Substitutions in a nanobody against a C_GCAxxG_C_C family protein

The nanobody covered a patch of a C_GCAxxG_C_C family protein made largely of loops and bordered by helices. Exposed leucine, methionine and isoleucine side chains lay there among glycines, whose lack of a side chain leaves the backbone accessible. Every structure and binding outcome described here was computed, and none was measured.

Target sequence: MSDTTSKRVEEALNKHAKGYNCAQSVSCAFCDKTGIEEETMFRFTEGMGLGMGGMEGTCGAISAAAVLSGLKNSSARLDKPDSKRSSHEASKKCLSEFKEQNKSVICKDLKGIETGTVLRSCNDCIADAVRIIDHELFGEE

Starting nanobody: DVQLVESGGGLVQPGGSLRLSCAASESDLSIFDIAWYRQGPGEQRELVAVILDTGTPLYADSVKGRFTISRDNAKNMVYLLMSNLRPEDTAVYYCNRLSDDPWGQGTQVTVSS

Co-folded model of the target and the binder:
Amino acid sequence: MSDTTSKRVEEALNKHAKGYNCAQSVSCAFCDKTGIEEETMFRFTEGMGLGMGGMEGTCGAISAAAVLSGLKNSSARLDKPDSKRSSHEASKKCLSEFKEQNKSVICKDLKGIETGTVLRSCNDCIADAVRIIDHELFGEE
Amino acid sequence: DVQLVESGGGLVQPGGSLRLSCAASESDLSIFDIAWYRQGPGEQRELVAVILDTGTPLYADSVKGRFTISRDNAKNMVYLLMSNLRPEDTAVYYCNRLSDDPWGQGTQVTVSS
Repeated sequence: MSDTTSKRVEEALNKHAKGYNCAQSVSCAFCDKTGIEEETMFRFTEGMGLGMGGMEGTCGAISAAAVLSGLKNSSARLDKPDSKRSSHEASKKCLSEFKEQNKSVICKDLKGIETGTVLRSCNDCIADAVRIIDHELFGEE
Repeated sequence: DVQLVESGGGLVQPGGSLRLSCAASESDLSIFDIAWYRQGPGEQRELVAVILDTGTPLYADSVKGRFTISRDNAKNMVYLLMSNLRPEDTAVYYCNRLSDDPWGQGTQVTVSS
């Protein structure tokens, strides 16, 4: 893990400690890569936390990869959309790697609410997501 | 870091009730999702209940209908009211932020006749 990636993990975890949810923590830690103001990213990703509000959805930490994939890869051609495949492939790669490492991408599975077994803590999910996103989207090692 | 202290455990008979408390001295609990976990003898730690910063509770199936999680933001406290206790509820109970890794000492609950 590069020094840059380690610092980004620390930044995301510090945001989480201050009360950001997992999606906000990961996404806002990448604002320098996207040109999106932190306040805007914070508001945009707020509903993605806690598995999209009720633990039934995708882990907010790795869902940030989908947002960032579009921000990095989209051509933003509103009259002739032509970049969906690139964004989908990047997002899928991030989620697939997260799933391979952690056995699930679903919030309730990771937290073990139904099974009683925690697969991955939220802090660990945040760290994993930052590492995966840095590596897969931004070329960091 | 959020520093949380559990209390209120004890010995009760089956069918009894206890109220556990989760307190913080240095952090505002109202901005976090707070969870209760438990670890029985020889078992892995399991999630029992969550109370979101909005006040919405979520429960593991094993305790639904018997346990009630609540928060009192004015007192900076989170509670777990345990009713109709069973021997299988015997465990050390911990409160923590939903995703926080550091654990406190916990509070022992023993359900035995």

Numbering runs sequentially along each chain, not by an antibody scheme. At the start, the binder's CDR1 residue F32 rested against target A17 and G19, while L52 and L58 of CDR2 met target L50 and M55, respectively. From the framework, E46 lay against target G116 and L47 against target I113.

1. D33E, in CDR1, left predicted affinity essentially unchanged. The aspartate had only grazed target L50, whereas glutamate, a methylene longer, packed against it. Binder L52 and L98 also picked up contact with target M55. The extra packing brought no clear advantage, and the starting sequence remained the working design.

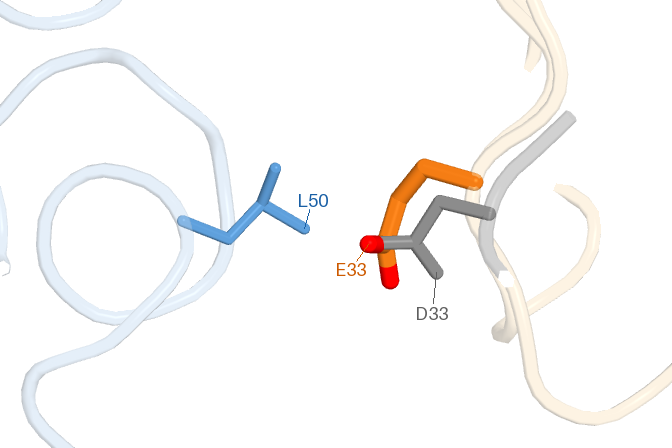
D33E beside target L50, with the old side chain in gray, the new one in orange and the target in blue. Throughout, dashed lines are the polar contacts of just the one model drawn; only those that persist from model to model count as bonds in the text.

2. L58F, in CDR2, was also computed to be neutral. Leucine had touched target M55; the larger ring reached both M55 and I113, and binder V50 came against I113 too. There was evidently room for an aromatic group, but the substitution was not kept.

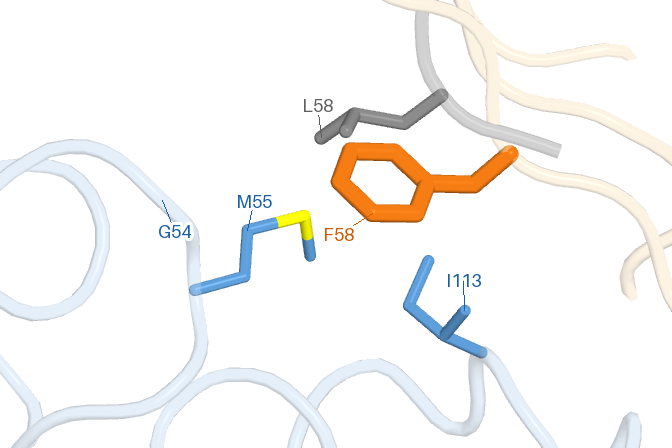
L58F with target G54, M55 and I113.

3. D33E/L58N/S99T/D101G produced a large predicted gain. E33 again packed against target L50, and N58 traded the leucine's contact with M55 for one with I113. In CDR3, S99 had only skimmed target H16 and S121 through N123, but threonine settled against N123. G101 made no lasting contact, where aspartate had brushed N123. Binder V50 also gained target I113, and L52 gained G54 and M55. Better seating of CDR3 and less negative charge near target D124 may both have helped, though this variant could not apportion the credit. It became the working design.

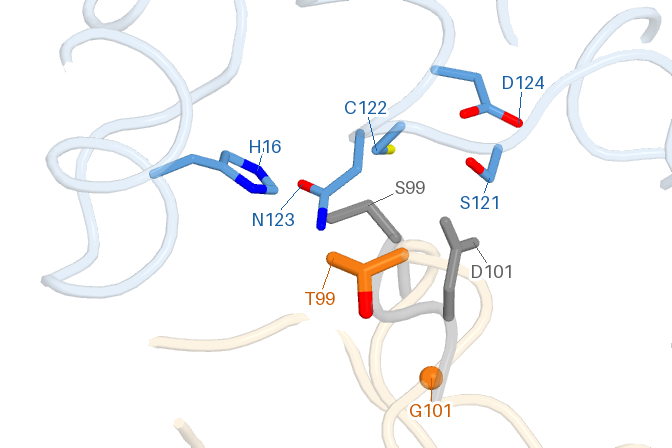
S99T and D101G with target H16, S121, C122, N123 and D124.

4. V50T/D53T/Y59W/L98K was predicted to bind far more weakly and was dropped. No reliable binding mode emerged, so only the old contacts offered clues. Binder V50 had packed against target I113, while L98 had lain against target K111 and C122, forming a backbone-to-backbone hydrogen bond with the latter. D53 and Y59 had been marginal. A hydroxyl beside I113 and a positive charge beside K111 were both plausible liabilities, but neither was tested alone.

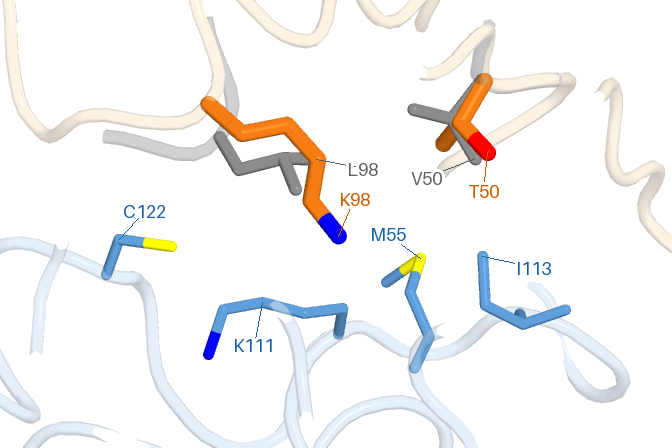
L98K and V50T, laid onto the earlier design's pose, with target M55, K111, I113 and C122.

5. Y59H, in CDR2, was expected to enhance affinity and was carried into the working design. Tyrosine and the smaller histidine both made only glancing contact with target I113, so the contacts did not explain the gain.

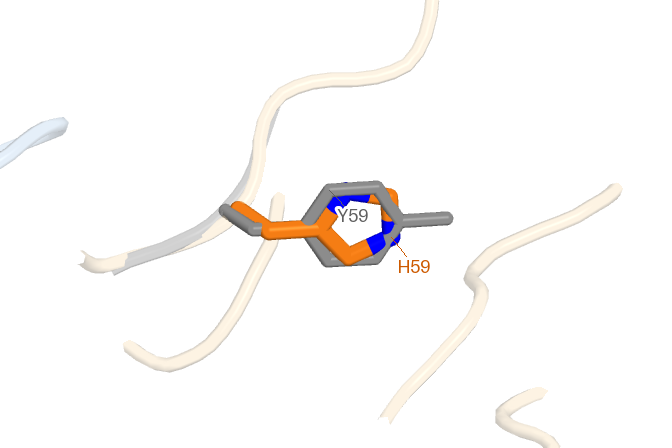
Y59H, with no target residue near enough to be drawn.

6. With F32P/L52R/N58D/T99Y came a large predicted loss, and the variant was discarded. It could not be placed on the target with confidence. Every replaced residue had been in contact: F32 with target G19, L52 with G54 and M55, N58 with I113, and T99 with N123. Charges introduced beside nonpolar side chains, a proline constraining CDR1 or a bulky ring in CDR3 could each have been responsible.

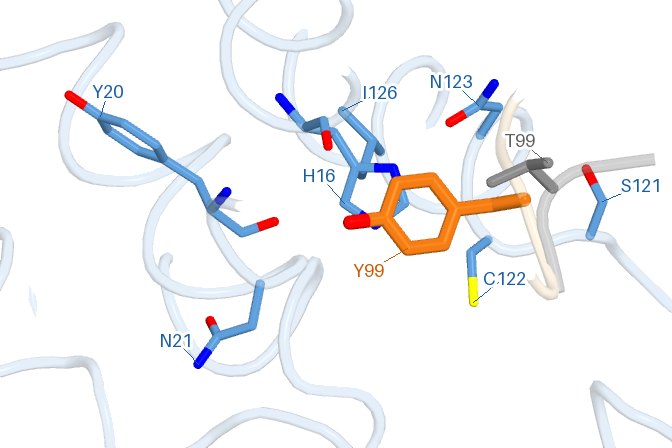
T99Y, laid onto the earlier design's pose, with target H16, Y20, N21, S121, C122, N123 and I126.

7. D53H, in CDR2, was computed to be favorable and joined the working design. Histidine, like aspartate, scarcely reached target L50. Removing a carboxylate near that leucine may have helped, but no new contact accounted for the result.

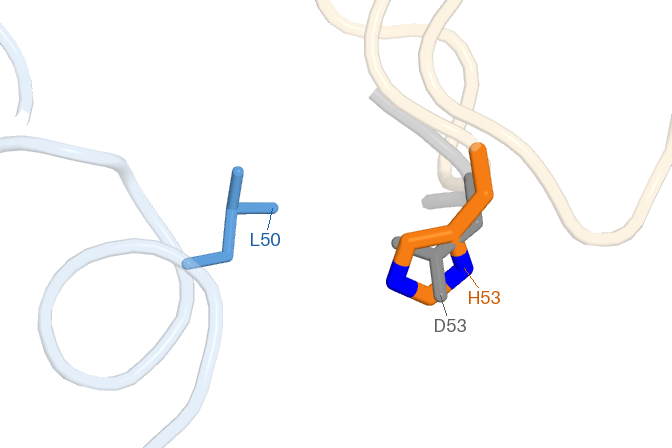
D53H beside target L50.

8. F32G/V50M/L52V/T99A was expected to reduce affinity sharply and was set aside. The model gave no trustworthy arrangement of the complex. The substitutions removed the ring that had covered target G19, lengthened the side chain facing I113, and shortened those meeting target L50, M55 and N123. Packing probably suffered, although no single substitution could be blamed.

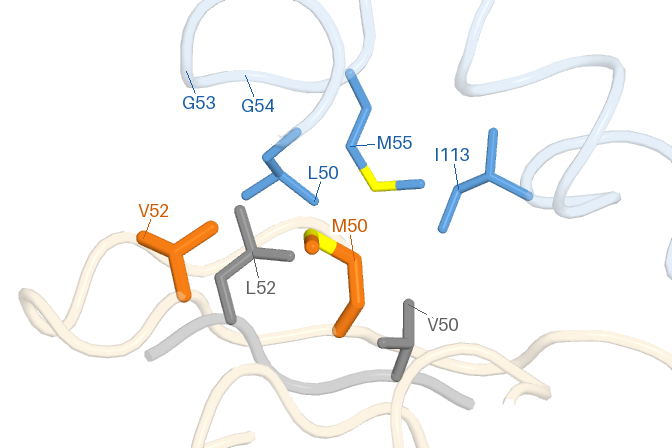
L52V and V50M with target L50, G53, G54, M55 and I113.

9. L52F, in CDR2, gave a large predicted loss and was not adopted. Phenylalanine still met target L50 and M55, as leucine had, but contacts shifted elsewhere. Binder L47 lost its packing against target G116, R97 lost its hydrogen bond to the H16 backbone, and L98 left K111 for M55. T99 gained contact with target C122, and D100 bonded to that residue's backbone, without making up the deficit. The ring seemed too bulky to fit without displacing the rest of the binder.

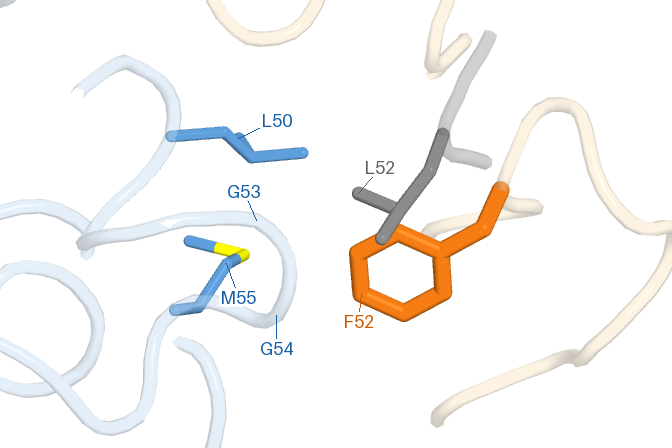
L52F with target L50, G53, G54 and M55.

10. T99S, restoring the original CDR3 residue, was predicted to bind more weakly, so threonine stayed. Serine lay against target C122 instead of N123, and the backbone hydrogen bond between binder L98 and target C122 disappeared. The two side chains differ by only a methyl group, which suggested that threonine's branch helped hold the loop in position for that bond.

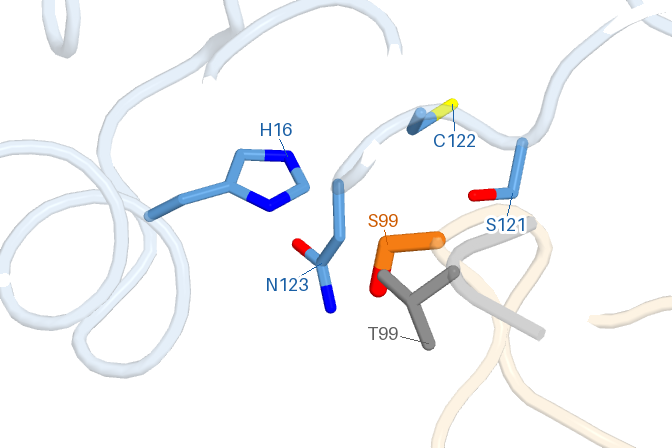
T99S with target H16, S121, C122 and N123.

11. E33T was computed to be strongly unfavorable and was rejected. Glutamate had packed against target L50, whereas the threonine variant had no dependable modelled position. Shorter reach alone was an incomplete explanation, since aspartate had done about as well as glutamate in the starting design. The negative charge or the unbranched shape shared by those two may have mattered.

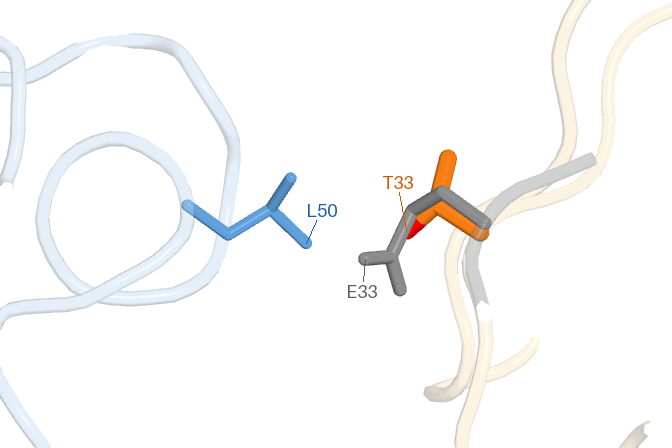
E33T beside target L50.

12. For T99G the predicted loss was large, and the working design stood. Glycine gave up the packing against target N123 and only brushed S121. Binder L98 lost its contacts with target K111 and C122, including the backbone hydrogen bond. D100 moved against C122 and formed hydrogen bonds with N123, but did not compensate. Glycine's flexibility probably let CDR3 slip into a less useful conformation.

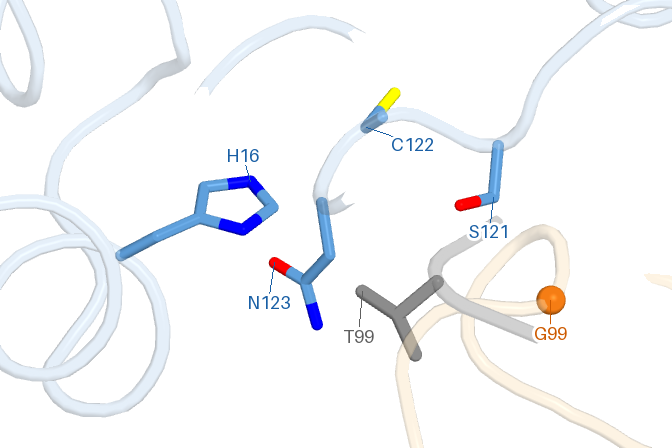
T99G with target H16, S121, C122 and N123.

13. T99D was expected to reduce affinity greatly and was not retained. In place of threonine's contact with target N123, aspartate hydrogen-bonded to H16 and packed against H16 and C122. Binder L98 gained target M55 and D100 gained N123, but L98 lost both its packing and its backbone bond with C122. Serine, glycine and aspartate had each broken that bond, supporting the inference that threonine positioned its neighbor.

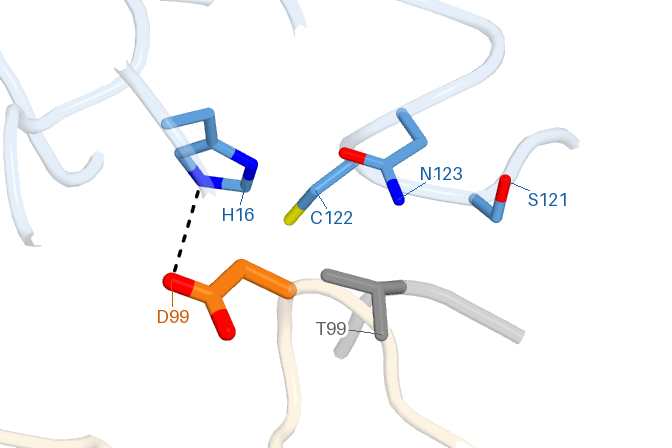
T99D with target H16, S121, C122 and N123.

14. I31N, in CDR1, brought a predicted loss, and isoleucine was kept. It had only just touched target G19, and asparagine made no persistent contact. So light a contact explained little; isoleucine may instead have supported the loop carrying F32.

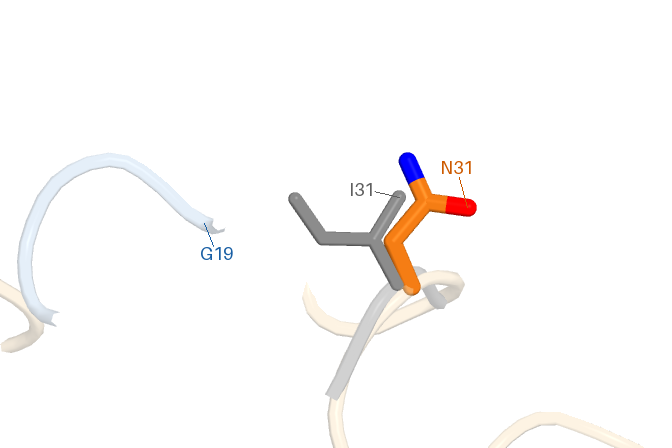
I31N beside target G19.

15. N58Y made no appreciable difference to predicted binding and was not carried forward. Tyrosine kept the asparagine's contact with target I113, added packing against M55 and hydrogen-bonded to the G54 backbone. As with phenylalanine earlier, a ring here made more contact without a computed benefit.

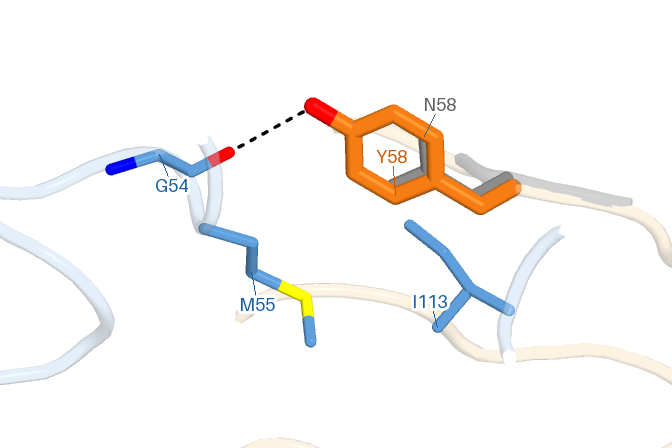
N58Y with target G54, M55 and I113.

The best design overall was the working design reached in variant 7, carrying D33E/D53H/L58N/Y59H/S99T/D101G. It was predicted to bind far more tightly than the starting nanobody, with a confidently modelled interface.

Final nanobody: DVQLVESGGGLVQPGGSLRLSCAASESDLSIFEIAWYRQGPGEQRELVAVILHTGTPNHADSVKGRFTISRDNAKNMVYLLMSNLRPEDTAVYYCNRLTDGPWGQGTQVTVSS

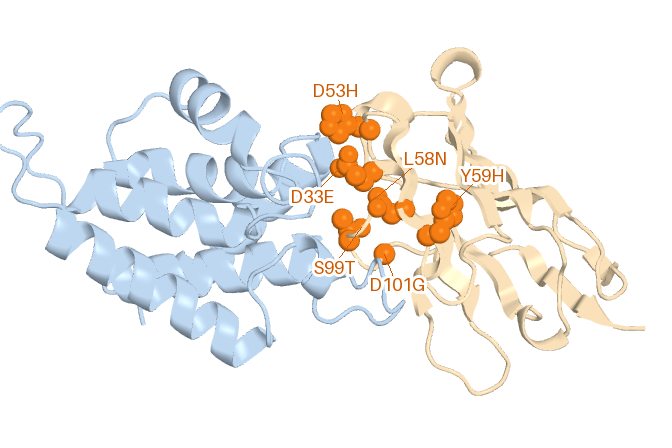
The final complex, with the target in pale blue, the binder in pale orange and side chains that differ from the start as orange spheres.

The predictions favored close-fitting nonpolar side chains over this target's loops, together with hydrogen bonds to its backbone. Binder L52 covered target L50 and M55, L47 and V50 met I113, F32 covered G19, and L98 lay against K111 and C122. Binder L47, D61, R97 and L98 bonded to the backbones of target G116, E114, H16 and C122, respectively. Of these binder residues, only L52 was varied alone, and leucine was strongly preferred to phenylalanine.

The clearest computed preference was for threonine at binder position 99, against target N123, apparently preserving the L98 backbone bond. Position 33 favored glutamate over threonine, position 31 isoleucine over asparagine, and the peripheral positions 53 and 59 histidine, for reasons the contacts left unclear. Position 58 tolerated varied side chains. Binder D100 remained near the like-charged target D124, an untested liability. The predictions argued against extra bulk at binder position 52, a smaller or acidic residue at 99, and new local contacts won at the expense of the existing backbone bonds.